Study guide: designing a binder for a COQ10 START domain protein

The target is a Coenzyme Q-binding protein COQ10 START domain-containing protein from Pseudonocardiaceae.

Target sequence: MTGARYRFRSSWLLPGTVPERVFDVVTDLAGYPKWWSDVRAVRRVDDDTAELVCRSRLPFRIVVRMHRDHQDERTGLMRVRLSGDLDGTLAGAVRAAGAGTLLEITQDVQARKELLRRFDTVARPLFRANHALMMRRGHRGLSAYLA

Starting binder sequence: EERNFDEEELRALDEVERRIEEIYLQFAEFASELGIPEEEFEEKFEEEFKEILARASERFPNNNEDTLENYLRILNAILEAMRELREEFRRRHR

This is the structural model for those sequences.
């Protein structure tokens, strides 16, 4: 079995802030625990690579290494490659939206953690629900951080 | 491939969140009964969580419907499996 593949798209409206500020915060991987409670720890590996430990309310953790693949402040586009408990890509795009900013997030990952692969009938719906909740908390946390 | 929840499913996500929070609280109580500090929770409780998922999956051997009702049934199966495991632990340490 090749592990479960997931594709997610999220749109975070961030009122009252400019795209440049959102871009700076989102591309600062070491700062994630300051605003995204599910990101419990970040360890810098080098200038383009960090290891993140993520945990929601469930008693297991997801450890991923993020390698910065593309980051262009002028276009507002960013992309990281994920490896570890999740393999794949995470991409972001910021753009102005009225008096605020729209952050669009695309994730294309495979879950490699045995727990998520082995008990697929139960784990897939649980992972999807947990991911949606993590993203909702991230959106709320970033909004509060930028306010 | 998995899809994002649609708008109707987002309202129902509040019910799913309450159930997951209930699961978390039950895990925290179980960890306390086992003497596991909160900071070691993820590391030391993962094997029990695997056992809970194994028991829950036996109740749903081939159900892949992507509906709120099915999600809630799965979360309830996880809660029941956890209650069974906690009772077995209490009996062993009476």
């Amino acid at each position: 079995m090749t592990g479960a593949r997931y594709r997610f798209r999220s749109s975070w409206l961030l009122p009252g802030t400019v795209p440049e500020r959102v871009f700076d915060v989102v591309t600062d991987l070491a700062g994630y625990p300051k605003w995204w409670s599910d990101v419990r720890a970040v360890r810098r590996v080098d200038d383009d690579t960090a290891e993140l430990v993520c945990r929601s309310r469930l008693p297991f953790r997801i450890v991923v290494r993020m390698h910065r693949d593309h980051q262009d402040e002028r276009t507002g586009l960013m992309r990281v490659r994920l490896s570890g408990d999740l393999d794949g890509t995470l991409a972001g795009a910021v753009r102005a939206a009225g008096a605020g900013t729209l952050l669009e997030i695309t994730q294309d990952v495979q879950a490699r953690k045995e727990l998520l692969r082995r008990f697929d009938t139960v784990a897939r719906p649980l992972f999807r629900a947990n991911h949606a909740l993590m993203m909702r908390r991230g959106h709320r946390g970033l909004s509060a951080y930028l306010a | 491939e998995e899809r994002n929840f649609d708008e109707e499913e987002l309202r129902a996500l509040d019910e799913v969140e309450r159930r997951i929070e209930e699961i978390y609280l039950q895990f925290a109580e179980f960890a306390s009964e086992l003497g596991i500090p909160e900071e070691e929770f993820e590391e030391k409780f993962e094997e029990e969580f695997k056992e809970i998922l194994a028991r829950a999956s036996e109740r749903f051997p081939n159900n892949n419907e992507d509906t709120l009702e099915n999600y809630l049934r799965i979360l309830n199966a996880i809660l029941e499996a956890m209650r069974e495991l906690r009772e077995e632990f209490r009996r062993r340490h009476r």

The binder is a small protein with three helices. Helix 1 carries acids that face target arginines: D14, E17 and E21 form salt bridges with R57, R136 and R137, while L13 packs on A132 and L133. Helix 2 lies over a greasier patch, where F41, F49 and L53 meet target residues such as P59, F60, L115, F119 and V122. Helix 3 places Y71, I74 and I78 against target V122, P125 and L126. The loop before helix 1 also touches the target, and E2 pairs there with R128. Every structure and outcome below is a computer prediction, and no experiment has tested any of them. Each step applies its substitutions to the reference, meaning the best design so far.

1. Y71 sits on helix 3 of the binder. What does the substitution Y71D do? It is predicted to bind more tightly, and it becomes the reference. Y71 packs on target P125 and hydrogen-bonds to R128; D71 keeps the packing and forms a salt bridge with R128 instead. A negative charge probably suits this arginine better than a neutral ring. The pose also shifts: the binder's Y24 gains contacts with L58, N130 and L133, while F5 and L13 lose packing.

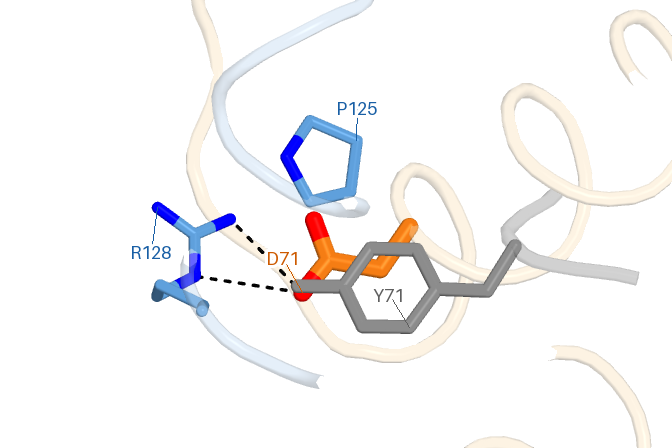
Close-up of Y71D, with the old side chain gray, the new one orange and target residues P125 and R128 blue. Each close-up shows one of several predicted models, with close polar atoms joined by dashes; the text follows the consensus of the predictions, so the two can differ.

2. What follows from pairing E1F, in the leading loop, with E17K, on helix 1? Neither gain nor loss is clear, by the model, so the reference stays. Residue 1 has no steady target contact before or after. E17 packs on L133 and R136 and forms a salt bridge with R136, whereas K17 puts a like charge near that arginine. That should be unfavorable, yet the prediction shows no clear penalty, and the contacts don't say why.

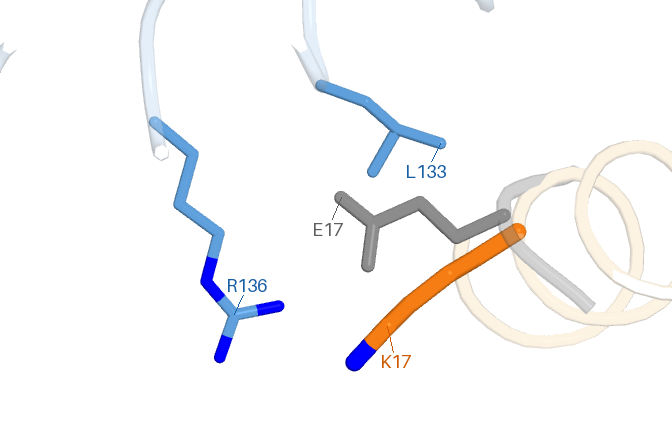
Close-up of E17K, with target residues L133 and R136.

3. Suppose R3P, in the leading loop, is combined with K50A, on helix 2. How does the design fare? It is predicted to bind more weakly, and the reference is kept. Position 3 touches nothing steadily in either version. K50 packs on target L115 and F119, but A50 reaches only F119, perhaps because alanine is so much smaller. Since the substitutions come together, neither can be blamed alone.

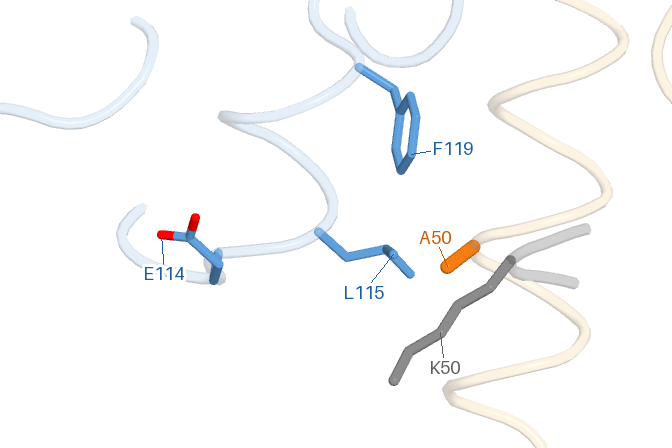
Close-up of K50A, with target residues E114, L115 and F119.

4. S57 is near the end of helix 2, and D66 is in the loop that follows. What happens with S57A and D66N together? The pair is computed to be unfavorable, so the reference does not change. D66 forms salt bridges with target R124 and R128; N66, which has no charge, makes only slight contact with R128. That lost charge is a likely contributor. A57, by contrast, packs on V122, where S57 has only light contact.

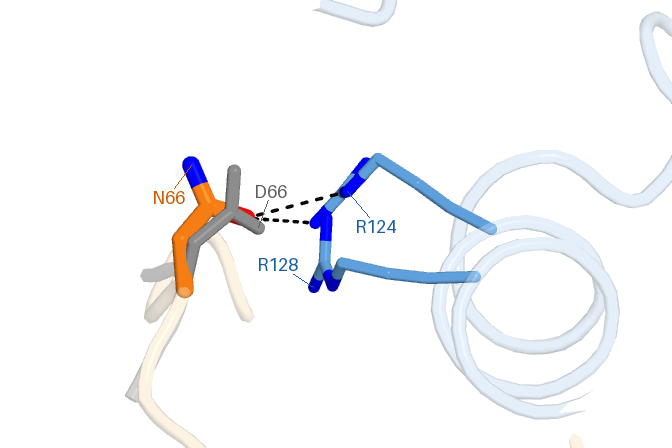
Close-up of D66N, with target residues R124 and R128.

5. Can two larger or more polar aromatics, F41Y and L53W, both on helix 2, improve the fit? The model sees no clear difference, and the reference stays. Y41 packs on target P59 just as F41 does. W53 keeps L53's packing on L115, F119 and V122, adds L126, and hydrogen-bonds to the backbone of L115. Elsewhere, Y24 loses its contacts with L58, N130 and L133, which may offset the gain.

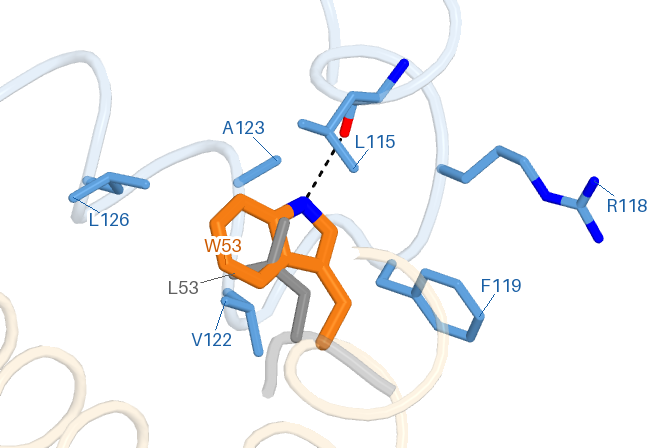
Close-up of L53W, with target residues L115, R118, F119, V122, A123 and L126.

6. What if V16I, on helix 1, is joined by S57E, on helix 2? The design is less likely to bind, by the model, and is not carried forward. V16 only grazes target A129, and I16 has no steady contact at all. E57 packs on F119, but the neighboring A56 loses its packing on V122. A charged side chain is probably a poor match for this greasy spot, though the pairing leaves the cause open.

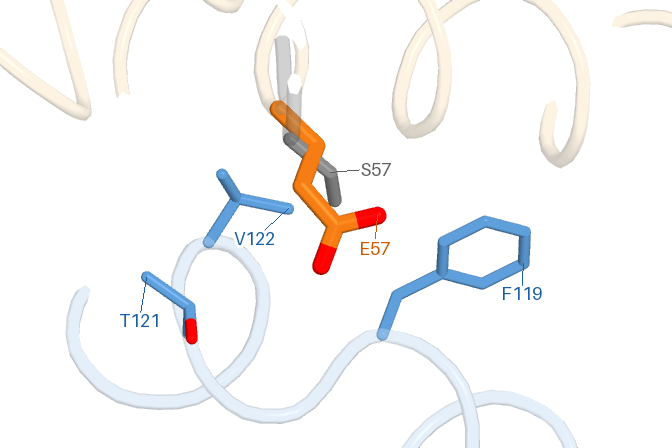
Close-up of S57E, with target residues F119, T121 and V122.

7. E29 lies toward the end of helix 1. What does E29A do on its own? It is predicted to destabilize the complex, so the reference holds. Neither side chain has a steady target contact. Y24 drops its contacts with L58, N130 and L133, while I20 picks up packing on L58. The same Y24 loss accompanies L53W without a clear penalty, so these contacts do not really explain the result.

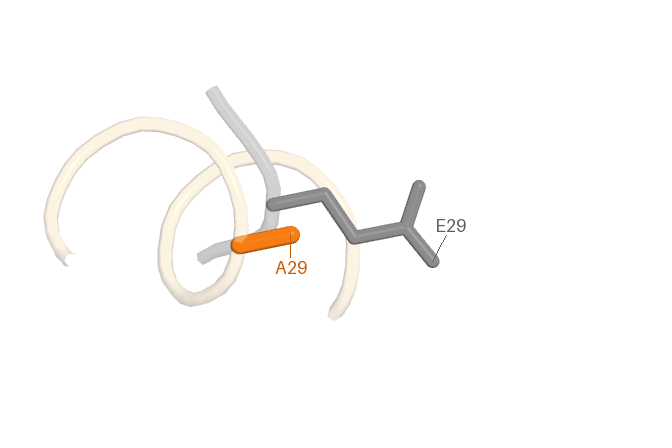
Close-up of E29A, where no target residue is close enough to be drawn.

8. And A56G, a single substitution on helix 2? It is predicted to bind more weakly, leaving the reference in place. A56 packs on target V122, but G56, with no side chain beyond a hydrogen, hardly meets it. The lost methyl group is a plausible reason. A new salt bridge between the binder's D14 and target R136 does not make up the difference, and Y24 again loses its contacts.

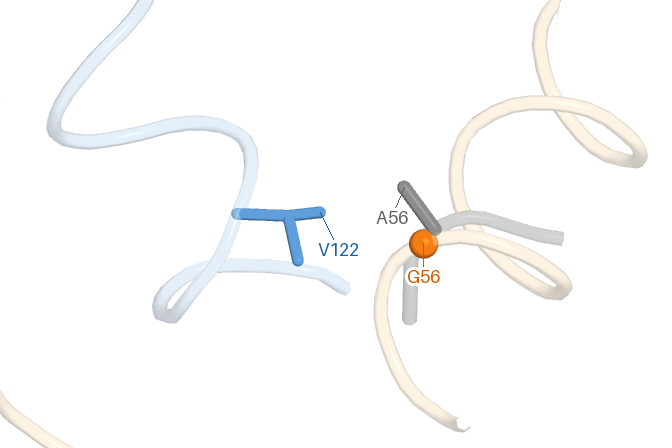
Close-up of A56G, with target residue V122.

9. E2 belongs to the loop leading into helix 1. What is the effect of E2H alone? The substitution is computed to be unfavorable, and the reference remains. In this pose neither E2 nor H2 holds a steady contact, so the local picture explains little. Removing a negative charge near an arginine-rich surface may matter, but that is only an inference.

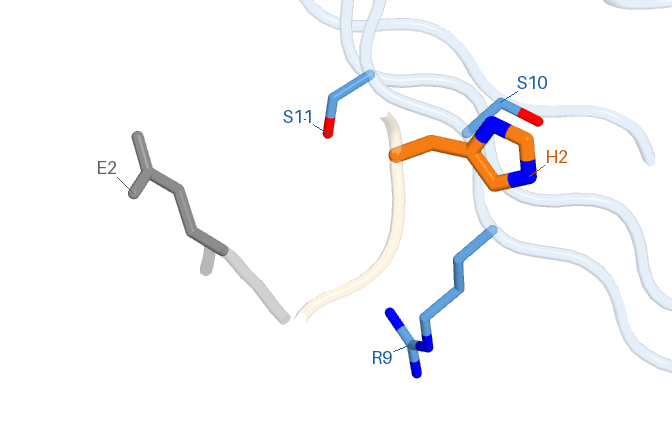
Close-up of E2H, with the old binder laid onto the new pose and target residues R9, S10 and S11.

10. Now K50I, on helix 2, is tried with L75Y, on helix 3. Where does that lead? The pair is predicted to bind much more tightly and becomes the reference. I50 packs on target F119. Y75 packs on L126, as L75 does, but adds A129 and hydrogen-bonds to the backbone of L126 and N130. A tyrosine can offer both a ring and a polar group here, which probably helps. The pose shifts too: E2 now packs on Y6 and F8 and pairs backbone to backbone with R7. The credit cannot be divided between the two substitutions.

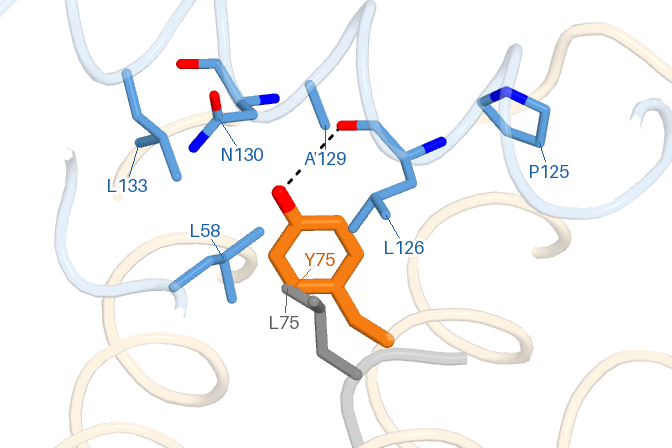
Close-up of L75Y, with the old binder laid onto the new pose and target residues L58, P125, L126, A129, N130 and L133.

11. How does the new reference respond to E17G, on helix 1, with Y75V, on helix 3? It is predicted to bind far more weakly, and the reference stands. E17 packs on target R57, L58 and L133 and forms a salt bridge with R137; G17 just brushes L133. V75 loses the backbone hydrogen bonds and most of the packing, as expected of a small side chain with no polar group. The pose shifts, and E2 loses its contacts with Y6, R7 and F8.

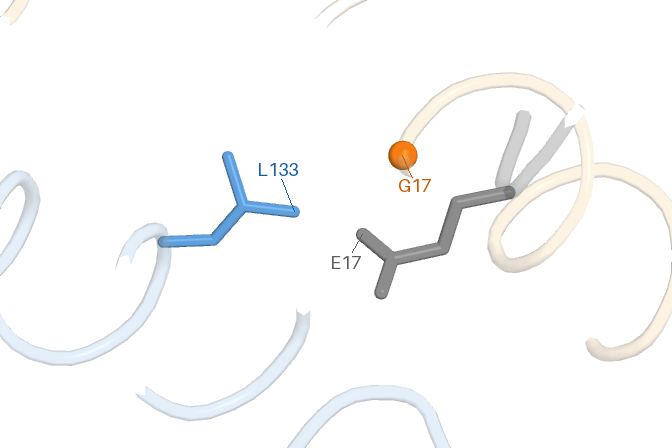
Close-up of E17G, with the old binder laid onto the new pose and target residue L133.

12. What becomes of the design with E1K, in the leading loop, and F49H, on helix 2? By the model it is much less likely to bind, so nothing is carried forward. E1 forms a salt bridge with target R7, while K1, now positive like R7, has no steady contact. H49 still packs on P59 and F60 and even adds L115, so contact at that position is not what is missing. The charge reversal is the likelier problem, but the pair does not prove it.

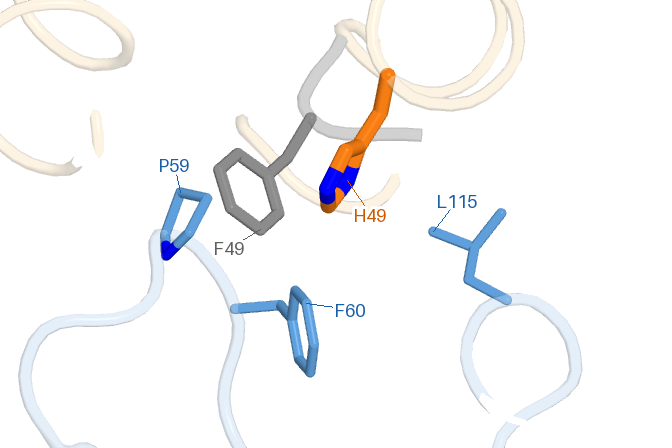
Close-up of F49H, with target residues P59, F60 and L115.

13. L13 is on helix 1. What does trimming it slightly, with L13V, bring? The substitution is predicted to destabilize the complex, and the reference is unchanged. L13 packs on target A129 and L133; V13 merely skims R136. The shorter side chain probably fills the space less well. I20 takes up packing on A129 and L133, but the shifted pose loses E2's contacts with Y6, R7 and F8.

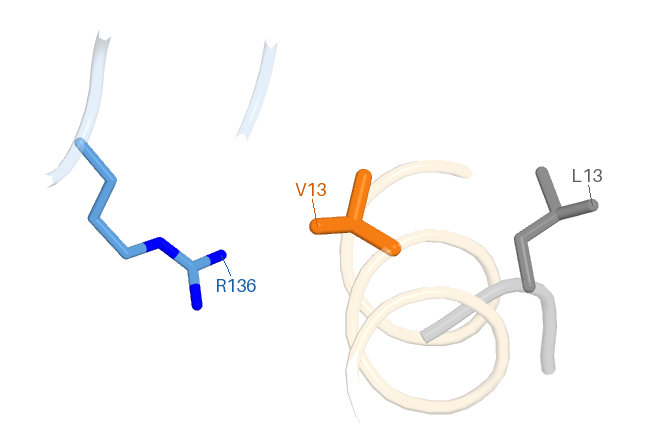
Close-up of L13V, with the old binder laid onto the new pose and target residue R136.

14. Consider two acids on helix 2, changed by E42S and E46D. What is the result? The design is predicted to bind more weakly, and the reference remains as it is. E46 packs on target F60, hydrogen-bonds to the backbone of R61 and forms a salt bridge with K113. D46 has no steady contact, perhaps because aspartate, though still negative, is shorter. S42 gains packing on F60, where E42 had only a light touch on R55.

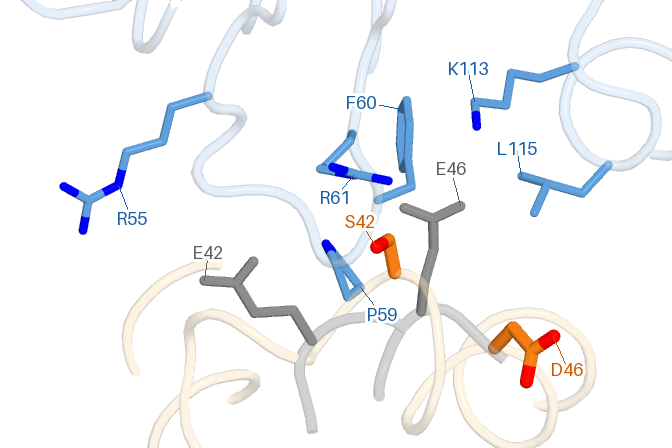
Close-up of E46D and E42S, with target residues R55, P59, F60, R61, K113 and L115.

15. What do E1M, in the leading loop, and D14H, on helix 1, do together? They are computed to be unfavorable, so the reference is retained. E1 loses its salt bridge with target R7, and D14 loses those with R57 and R137; neither replacement finds a steady contact. Giving up two acids beside arginines is a reasonable explanation, though their shares cannot be separated.

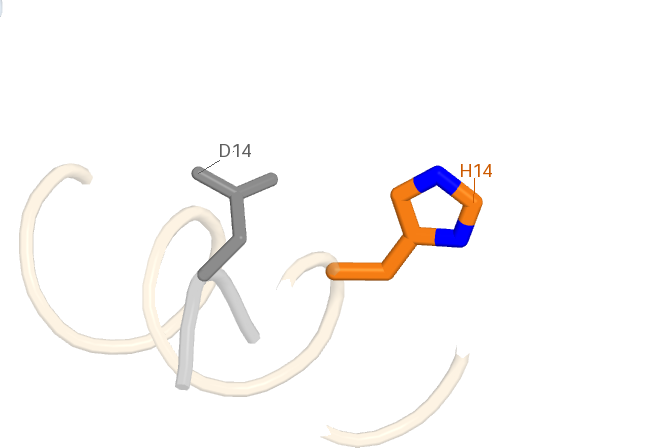
Close-up of D14H, with the old binder laid onto the new pose, where no target residue is close enough to be drawn.

16. E21 is on helix 1 and the binder's own F60 is in the loop after helix 2. How do E21D and F60W fare? The pair is predicted to destabilize the complex strongly, and the reference stays. E21 packs on target R57 and forms a salt bridge with it, while D21 scarcely reaches it, probably because it is shorter. The backbone hydrogen bond from binder F60 to target T121 is also lost with W60.

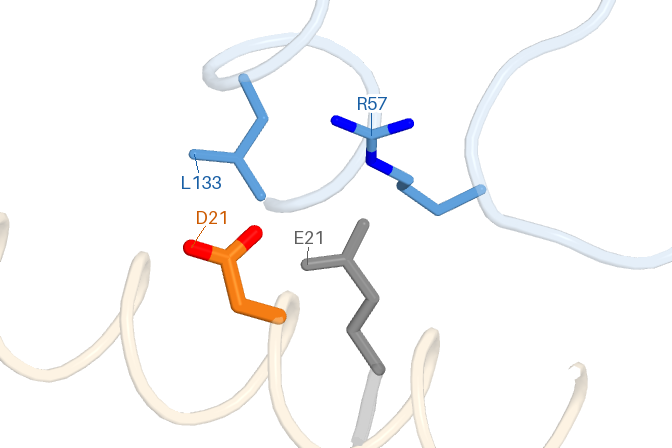
Close-up of E21D, with the old binder laid onto the new pose and target residues R57 and L133.

17. What if D66N, in the loop before helix 3, is tried with Y75L, on helix 3? The outcome is much weaker predicted binding, and the reference is kept. D66 loses its packing on, and salt bridge with, target R128. L75 still packs on L126 but gives up A129 and the backbone hydrogen bonds to L126 and N130, which a purely greasy side chain cannot make. Either loss could contribute.

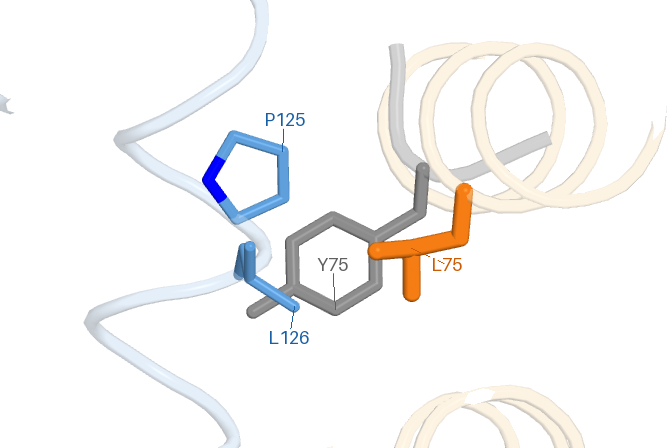
Close-up of Y75L, with the old binder laid onto the new pose and target residues P125 and L126.

18. Finally for this reference, what do A54G, on helix 2, and L68F, on helix 3, do? They are predicted to stabilize the complex, and the design becomes the reference. A54 packs on target F119, whereas G54 scarcely meets it, and residue 68 has no steady contact either way. Other residues gain: D14 packs on L133, I50 on L115 and D71 on P125. These may help, but the contacts do not show which substitution matters.

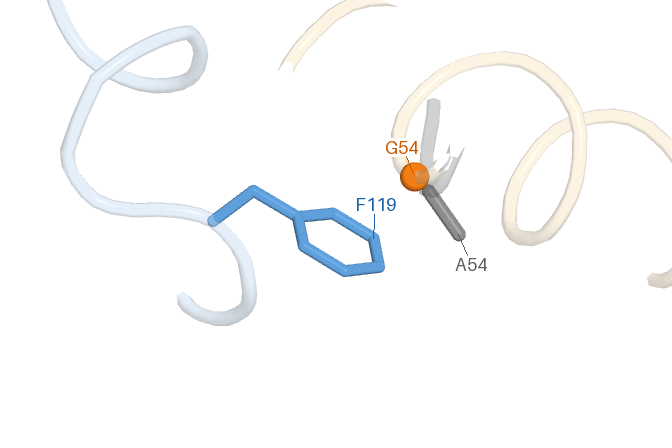
Close-up of A54G, with target residue F119.

The design from this last step is the overall best, and it is predicted to bind far more tightly than the starting design. It carries Y71D, K50I, L75Y, A54G and L68F.

Final binder sequence: EERNFDEEELRALDEVERRIEEIYLQFAEFASELGIPEEEFEEKFEEEFIEILGRASERFPNNNEDTFENDLRIYNAILEAMRELREEFRRRHR

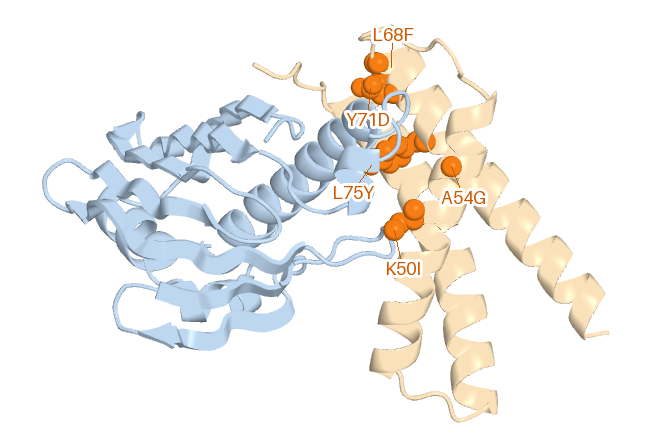
The whole final complex, with the target pale blue, the binder pale orange and the side chains that differ from the start shown as orange spheres.

What does this target want from a binder? The predictions favor acids facing its many arginines. In the final model, E1 and E2 meet R9, R124 and R128; D14 and E21 meet R57, with D14 also reaching R136 and R137; D66 and D71 meet R128. Of these, Y71D and E2H were tested alone, and both favor the acid. Length seems to count as well, since swapping glutamate for aspartate at 21 or 46 accompanies a loss of contact, though each came with a second substitution. E17 is less certain: lysine there made no clear difference in an earlier pose, and glycine was tried only alongside Y75V.

Along helix 2, the patch around L115, F119 and V122 favors greasy side chains that fill space, such as I50 and L53, with A56 preferred over glycine. Position 57 does best with its small serine, as far as paired tests can tell. Tolerance of G54 warns that less contact is not always worse. On helix 3, Y75 looks valuable for joining packing to backbone hydrogen bonds; valine and leucine both fared far worse there, but never alone. On helix 1, L13 is favored over valine.

The things to avoid, then, are positive or neutral replacements for acids beside arginines, and trimmed side chains where packing is already good. E29 deserves caution too, because changing it is predicted to hurt even though it touches nothing.